# Replacements in a minibinder against an Hpt domain-containing protein

The target was an Hpt domain-containing protein from Cyanophyceae.

Target sequence: MNVSSQPPNPPSTSQCSLILQIDWDHLHQLSDSDPEFEVQLLGLFVDDTDVHLIPLEDAIAHQQFDEIEKLAHYIKGASANVGVHGIYVSAEQLEIYAQHHQPDGLEHCYQAIAAHTHQLQTWVRSQQRPHPIDGCDNAPNPS

Starting binder sequence: KKEKKKIIKEMIKIYQELKEIFKEILRELEYNKLFSSEEKKEMREIIEEMWKILMEAIFELLNEN

Here is the predicted structure of the unmutated complex.
């Protein structure tokens, strides 16, 4: 199993939007359609979620269901704030598994949240680099 | 309007800079054997609550538009 410790090639803007199911209409409302600000808001969400993955992994390893539920609920709310549905769905499922004390589903949900967070992080960094990046499609605003 | 958006952008930058500091603190807590497991958990919980407060403040201001 290739659990990559090395970053893969960053996904294109279109692939990132599909995988993460980003609600661009919501982001446009938050940002007043400022694309640089939208990237900053997504970066904020990524940084916030990344910090919370540390205690979430620990809570899952020790089957601390109340803590897992609390963290999953928080990540769910944060993802809703920015409109990252791909993470929202995985966080909601994690919350449900924790509420029902179902340990078998926890790791899968955690890995999905972590993988999507890393994918979004890579995309955000590619949008904030100082030099031009080939293949930039001008993050299209899917309606 | 535009001044509020500019302030929010600066808050986001500060939040992101603080993220690196807090990640380093959490990592040191995990590797440092000077603190008990309960003390490490309490410190982690305080840091997590600070993150929650900062994040809520940013989005509360953002939603005021």
């Amino acid at each position: 199993m290739n659990v990559s410790s090395q970053p893969p090639n960053p996904p294109s803007t279109s692939q990132c939007s599909l995988i993460l199911q980003i609600d661009w209409d919501h982001l446009h409302q938050l940002s007043d359609s400022d694309p640089e600000f939208e990237v900053q808001l997504l970066g904020l969400f990524v940084d916030d979620t990344d910090v919370h993955l540390i205690p979430l992994e620990d809570a899952i390893a020790h089957q601390q269901f109340d803590e897992i539920e609390k963290l999953a609920h928080y990540i769910k709310g944060a993802s809703a704030n920015v409109g990252v549905h791909g993470i929202y769905v995985s966080a909601e499922q994690l919350e449900i598994y924790a509420q029902h004390h179902q340990p078998d589903g926890l790791e899968h949900c955690y890995q999905a949240i972590a993988a999507h967070t890393h994918q979004l992080q890579t995309w955000v960094r590619s949008q904030q680099r100082p030099h031009p990046i080939d293949g930039c499609d001008n993050a299209p605003n899917p309606s | 309007k535009k001044e509020k958006k500019k302030i929010i952008k600066e808050m986001i930058k500060i939040y992101q800079e603080l993220k690196e500091i807090f990640k380093e603190i959490l990592r040191e807590l995990e590797y440092n054997k000077l603190f008990s497991s309960e003390e490490k958990k309490e410190m982690r919980e305080i840091i997590e609550e600070m993150w929650k407060i900062l994040m809520e403040a940013i989005f509360e201001l953002l939603n005021e538009n």

Every structure and binding outcome described here was predicted by computation, not measured.

## Ile12→Gln

The starting design served as the first reference. In its first helix, Ile12, which rested against the target's Leu44, was replaced with glutamine.

Predicted affinity was lower, and isoleucine stayed. The mutant could not be placed on the target with confidence, so its contacts could not be read. A polar amide was probably a poor partner for the hydrocarbon side chain of leucine.

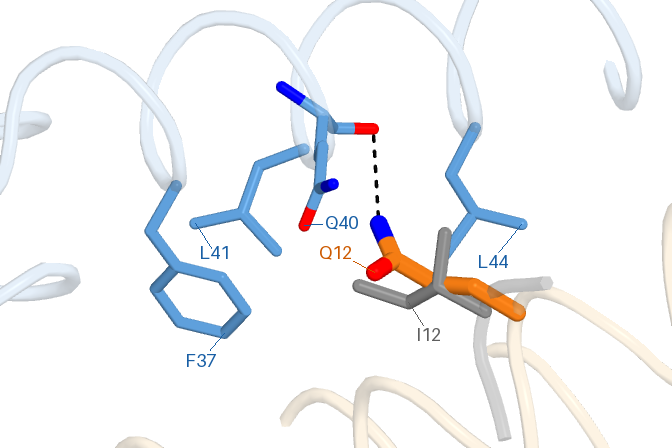
Binder Ile12→Gln, with the old side chain in gray, the new one in orange, and target residues Phe37, Gln40, Leu41 and Leu44 in blue. These views use one predicted model apiece and draw its polar contacts as dashes; the discussion ignores those that don't recur across predictions.

## Met55→Phe

Met55, in the binder's second helix, touched the target's Leu44 and Asp48. This mutant put phenylalanine in its place.

The replacement was predicted to improve binding, and the mutant became the reference. Phe55 kept both contacts and also reached the target's Phe45 and Ala78, while binder Phe59 gained a contact with target Leu30. The broad, rigid ring seemed to fill this mostly nonpolar patch better than slender methionine.

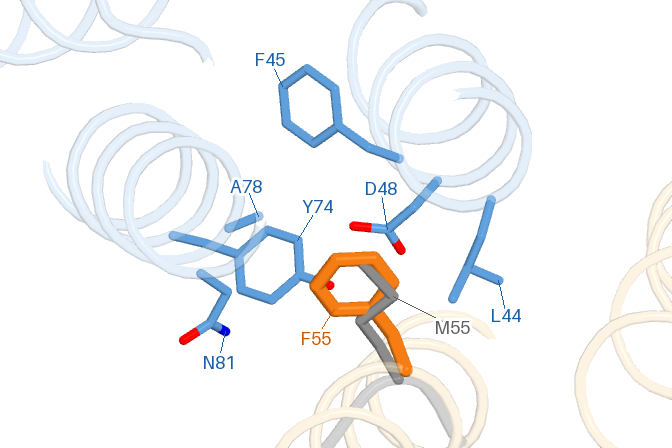
Met55→Phe among target residues Leu44, Phe45, Asp48, Tyr74, Ala78 and Asn81.

## Lys52→Arg

Binder Lys52, about a helical turn from Phe55, lay against the target's Tyr74 and was exchanged for arginine.

Predicted affinity was about the same, so the reference kept lysine. Arginine still touched Tyr74 and added a hydrogen bond to the target's His52. An extra hydrogen bond need not bring a net gain, since both partners give up bonds to water to form it, and that may have applied here.

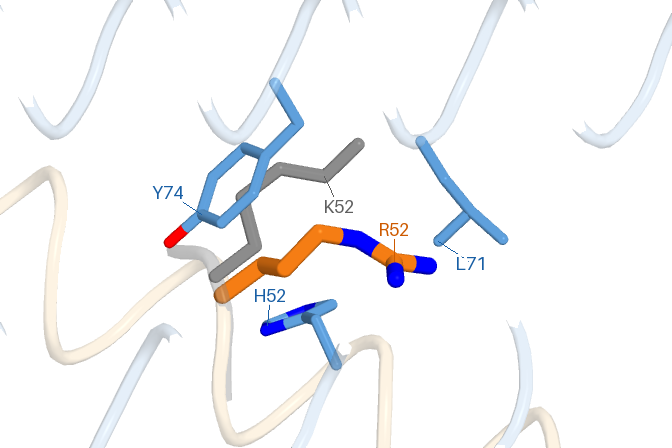
Lys52→Arg beside target residues His52, Leu71 and Tyr74.

## Ile12→Val and Phe59→Leu

This mutant shortened two nonpolar binder side chains together. Ile12 had touched the target's Leu44, and Phe59, in the second helix, had met the target's Leu30, Leu41, Asn81 and Val82.

By the model, the mutant was less likely to bind, and neither replacement was kept. Val12 touched the target's Phe37, Gln40 and Leu44, but Leu59 retained only Val82. Binder Lys5 and Ile8 lost contact with target Phe37, and Lys5 lost its salt bridge to target Asp34, although new hydrogen bonds formed to the target's Gln29 backbone and Gln40. Poorer packing was a plausible cause, but the two replacements could not be judged separately.

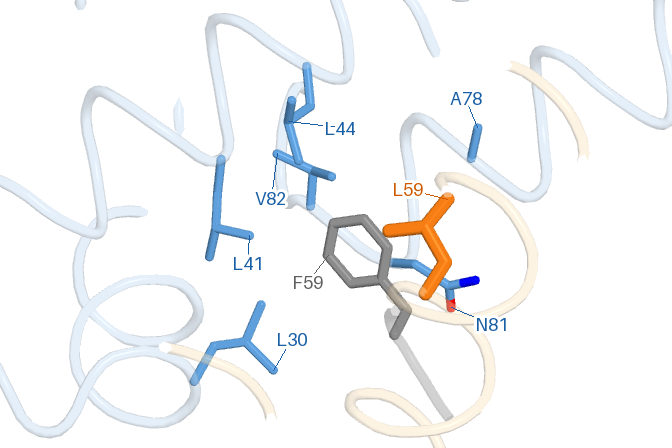
Phe59→Leu with target residues Leu30, Leu41, Leu44, Ala78, Asn81 and Val82.

## Phe59→Val

Binder Phe59, whose ring spanned the target's Leu30, Leu41, Asn81 and Val82, was next changed on its own, to valine.

This was predicted to impair binding, and the reference stood. Val59 reached only Asn81 on the target. Its short, branched side chain apparently could not extend to the nonpolar residues that the ring had covered.

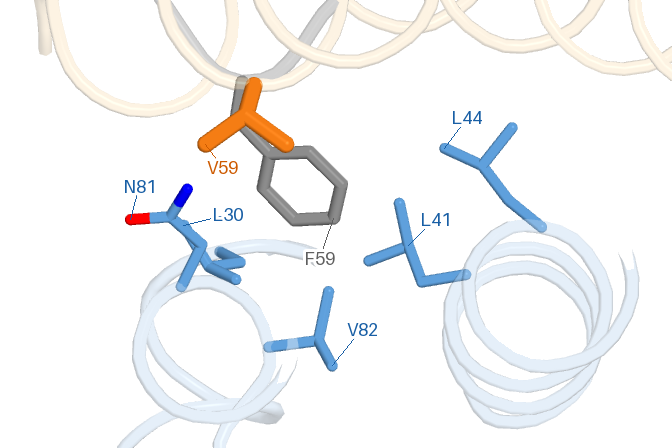
Phe59→Val with target residues Leu30, Leu41, Leu44, Asn81 and Val82.

## Lys52→Gln and Leu62→Val

Both replacements fell in the binder's second helix. Lys52 had leaned on the target's Tyr74, and Leu62, near the end of the chain, on the target's Leu30, Phe37 and Leu41.

Predicted affinity was higher, and both entered the reference. Gln52 kept Tyr74 and hydrogen-bonded to target His52, while Val62 kept Leu30 and Leu41 but not Phe37. Elsewhere, target Asp50 gained a contact with binder Lys19 and a salt bridge with binder Lys23. Lys19 also came near the like-charged target Arg125, and binder Phe59 lost target Leu30. These mixed changes pointed to no single cause, particularly as a bond to His52 had brought no gain with arginine.

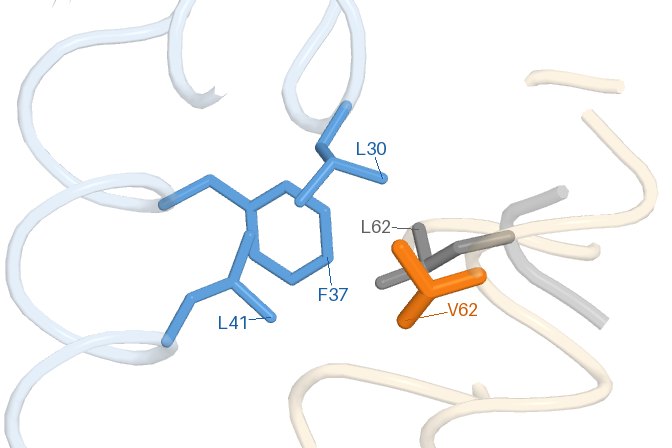
Leu62→Val facing target residues Leu30, Phe37 and Leu41.

## Phe55→Thr

In the reference, binder Phe55 sat against the target's Leu44, Asp48 and Ala78. It was replaced with threonine.

The mutant was far less likely to bind, by the model, and was dropped. Thr55 still touched Leu44 and Asp48 but not Ala78, and binder Tyr15 lost its hydrogen bond and packing with target Asp48. Together with the methionine comparison, this suggested that the site favored a large nonpolar side chain.

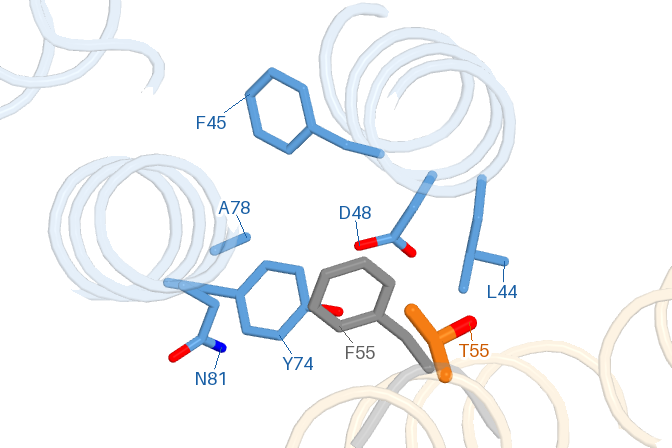
Phe55→Thr among target residues Leu44, Phe45, Asp48, Tyr74, Ala78 and Asn81.

## Ile58→Thr

Binder Ile58, a turn further along the second helix, touched only Leu44 on the target. Threonine took its place.

Predicted affinity fell sharply, so Ile58 remained. Thr58 still touched Leu44, and the one contact lost was between binder Arg27 and target Ile54, so the contacts did not explain the size of the effect. Burying a hydroxyl group, or weakening the binder's own helix, may have been costly.

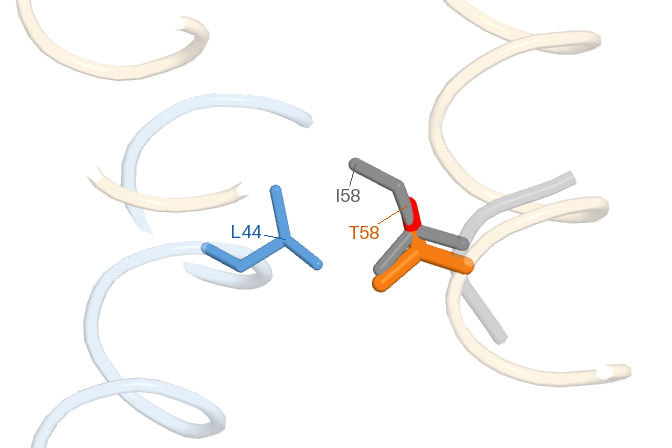
Ile58→Thr next to target residue Leu44.

## Lys5→Ile

Lys5, early in the binder's first helix, formed a salt bridge with the target's Asp34, hydrogen-bonded to its Ser31 backbone and lay along its Phe37. It became isoleucine.

The replacement was predicted to be harmful and was not kept. Ile5 held only the Phe37 contact, and binder positions 12, 15 and 19 also lost contacts. Lysine probably suited this spot because its carbon chain could cover the ring while its charged tip reached polar partners.

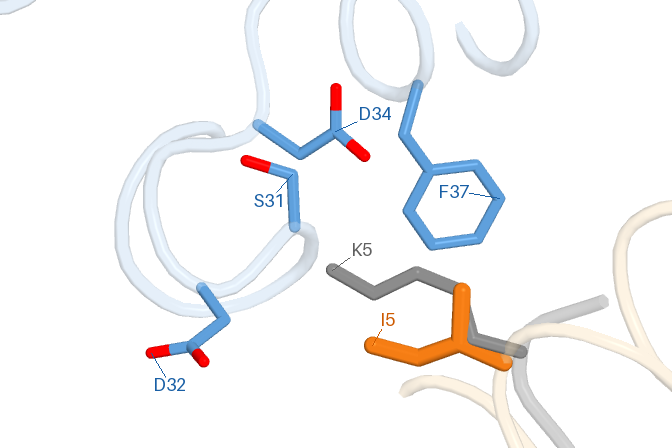
Lys5→Ile near target residues Ser31, Asp32, Asp34 and Phe37.

## Phe59→Met

Binder Phe59 by now touched the target's Leu41, Leu44, Asn81 and Val82. This mutant carried methionine there.

The model made it more likely to bind, and it became the reference. Met59 kept all these neighbors except Leu41, and binder Asn63 gained a hydrogen bond to target Asn81. Long and flexible, methionine may have offered the reach that valine lacked while fitting more easily than a rigid ring.

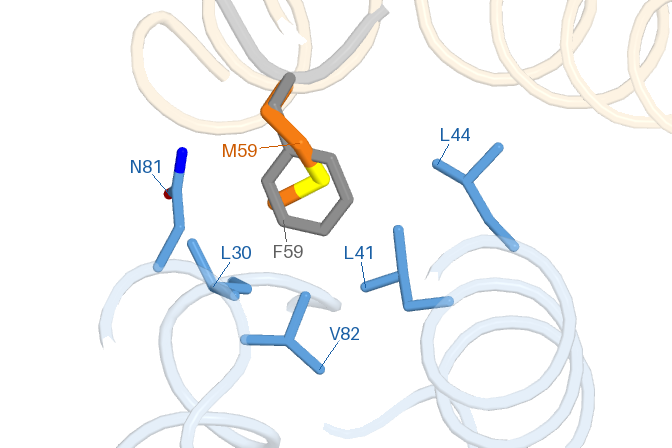
Phe59→Met with target residues Leu30, Leu41, Leu44, Asn81 and Val82.

## Glu64→Ser

Glu64, at the end of the binder's second helix, had no lasting contact with the target and was changed to serine.

The replacement was predicted to be harmless but no help, and the reference kept glutamate. Serine found no steady partner either, consistent with a position outside the interface. Binder Arg27 again lost target Ile54, which suggested that this contact alone mattered little.

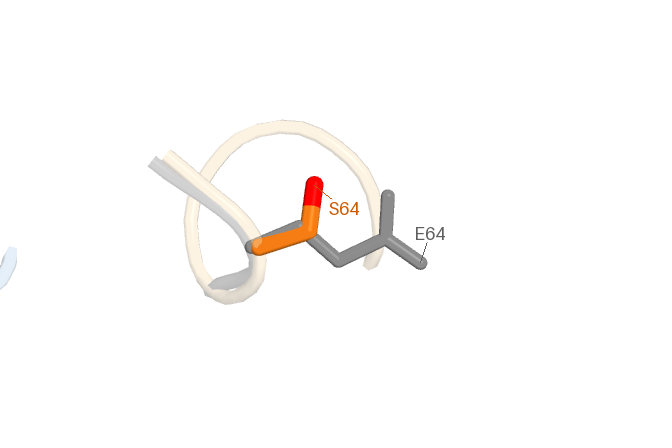
Glu64→Ser, with no target residue close enough to be drawn.

## Ile12→Ser and Glu48→Asp

This mutant altered both binder helices. Ile12 had rested on the target's Leu44, while Glu48 had touched the target's Pro55 and sat near its like-charged Glu67.

The pair was predicted to impair binding severely and was discarded. No reliable arrangement of the complex emerged. As with glutamine earlier, a polar residue at position 12 may have spoiled the packing on Leu44, though a contribution from Asp48 in the binder could not be excluded.

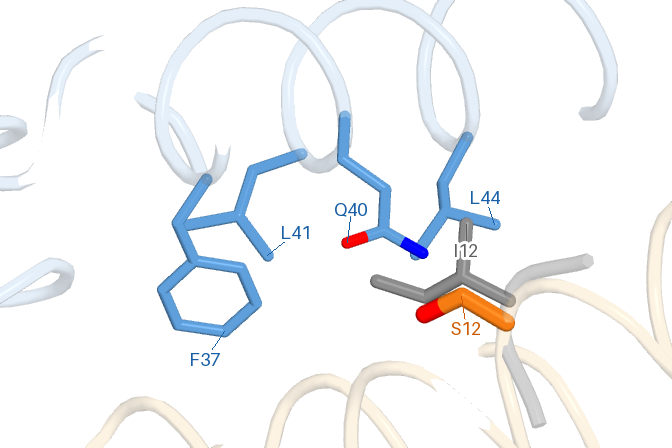
Ile12→Ser facing target residues Phe37, Gln40, Leu41 and Leu44.

## Lys19→Ala and Glu30→Gln

Two charged residues in the binder's first helix were made neutral. Lys19 had formed salt bridges with the target's Asp47 and Asp50 while lying near its Arg125, and Glu30 had been close to the target's Asp58.

Predicted affinity rose, and both replacements were carried forward. Ala19 only grazed the target's Asp47 and Val51, Gln30 settled against Asp58, and binder Lys9 gained a salt bridge to target Glu36. Relief of like-charge repulsion at either site may have outweighed the lost salt bridges, but neither replacement was tested alone.

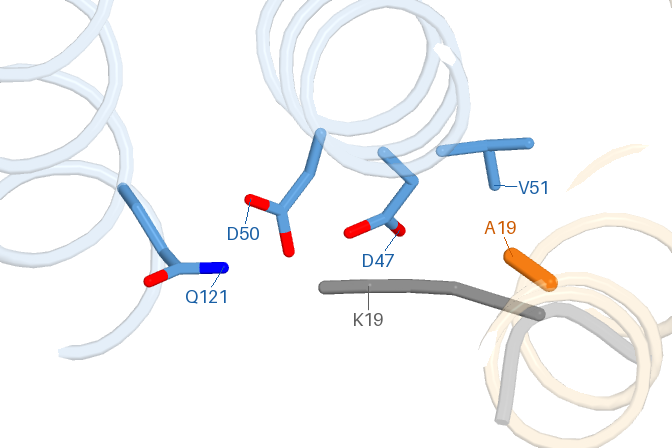
Lys19→Ala near target residues Asp47, Asp50, Val51 and Gln121.

## Glu60→Asp

Binder Glu60, in the second helix, had no consistent partner on the target. It was shortened to aspartate.

By the model, the mutant was about as likely to bind as the reference, which stayed as it was. Asp60 did not engage the target either, so moving the same charge closer to the backbone presumably changed little.

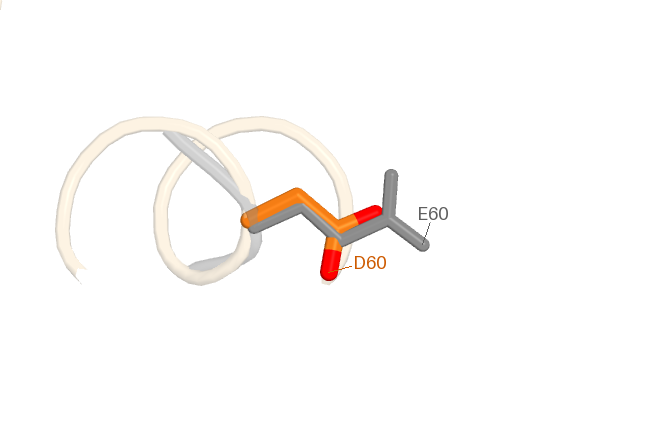
Glu60→Asp, with no target residue near enough to appear.

## Gln52→Leu

Binder Gln52 hydrogen-bonded to the target's His52 and touched its Tyr74. It was replaced with leucine.

Predicted affinity was lower, and glutamine was retained. Leu52 kept Tyr74 but could not form the hydrogen bond. Lysine had matched arginine without that bond, so the likelier lesson was a general preference for a polar tip beside the target's histidine.

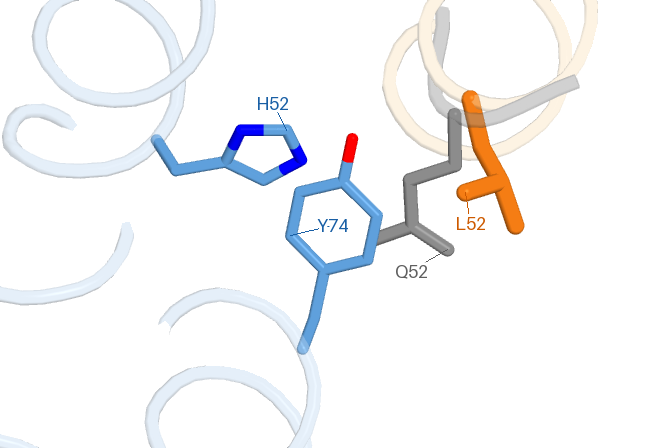
Gln52→Leu beside target residues His52 and Tyr74.

## Glu56→Pro and Met59→His

Both replacements lay in the binder's second helix. Glu56 had just brushed the target's Tyr74, and Met59 had met the target's Leu44, Asn81 and Val82.

Together they were predicted to be very harmful, and neither was kept. Pro56 had no stable target contact, and His59 touched only Asn81. Proline lacks the backbone amide hydrogen that helices rely on, and histidine is more polar than methionine, so either or both could have been responsible.

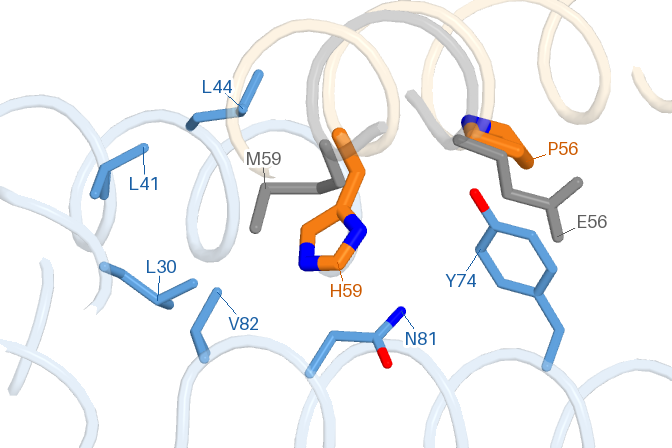
Glu56→Pro and Met59→His with target residues Leu30, Leu41, Leu44, Tyr74, Asn81 and Val82.

## Tyr15→His and Glu48→Leu

Binder Tyr15, in the first helix, touched the target's Leu44, Asp47 and Asp48, with a hydrogen bond to Asp48. Binder Glu48 lay on the target's Pro55, near its Glu67. They became histidine and leucine, respectively.

The pair was predicted to be helpful, and the mutant became the reference. His15 kept the same neighbors without the hydrogen bond, and Leu48 stayed on Pro55. Binder Phe22 reached target Val51 and binder Lys41 formed a salt bridge with target Glu67, while binder Lys9 and Gln16 lost their bonds to target Glu36 and Asp47, respectively. Removing a negative charge near Glu67 plausibly helped, although its share could not be separated from that of His15.

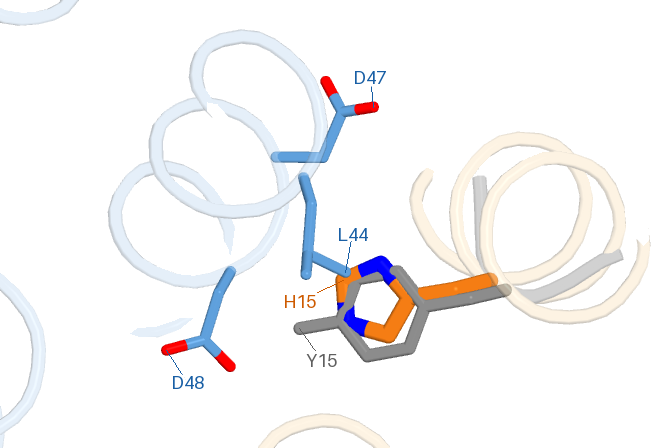
Tyr15→His against target residues Leu44, Asp47 and Asp48.

## The resulting design

That mutant was the best design overall, with a confidently modelled interface and a predicted affinity far higher than at the start. It carried Tyr15→His, Lys19→Ala, Glu30→Gln, Glu48→Leu, Lys52→Gln, Met55→Phe, Phe59→Met and Leu62→Val.

Final binder sequence: KKEKKKIIKEMIKIHQELAEIFKEILRELQYNKLFSSEEKKEMREIILEMWQILFEAIMELVNEN

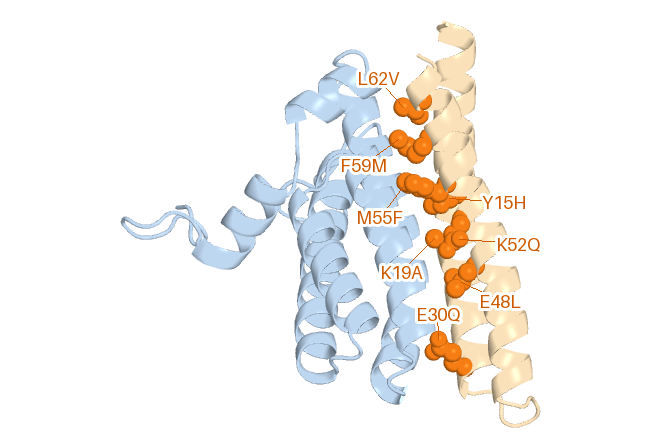
The whole final complex, with the target in pale blue, the binder in pale orange, and side chains that differ from the start as orange spheres.

## What this target wants from a binder

The predictions favored a nonpolar cluster around the target's Leu44: isoleucine at binder positions 12 and 58, a large aromatic ring at 55 and a long, flexible methionine at 59. Beside it, binder Val62 covered the target's Leu30 and Leu41.

Around this cluster, they favored lysine at binder position 5, by the target's Asp34 and Phe37, and a polar side chain at 52. In the final model, binder Lys9, Lys23, Lys41 and Arg44 also paired with acidic target residues, and binder Trp51 hydrogen-bonded to target Asp48, though none of these was varied. Neutral residues at binder positions 19, 30 and 48, where like charges had faced each other, were favored too, but only in paired replacements.

The predictions argued against polar residues at binder position 12, threonine at 55 or 58, short side chains at 59, and purely nonpolar ones at 5 or 52. Proline at 56 combined with histidine at 59 was also strongly disfavored, whereas the replacements at 60 and 64 made little difference.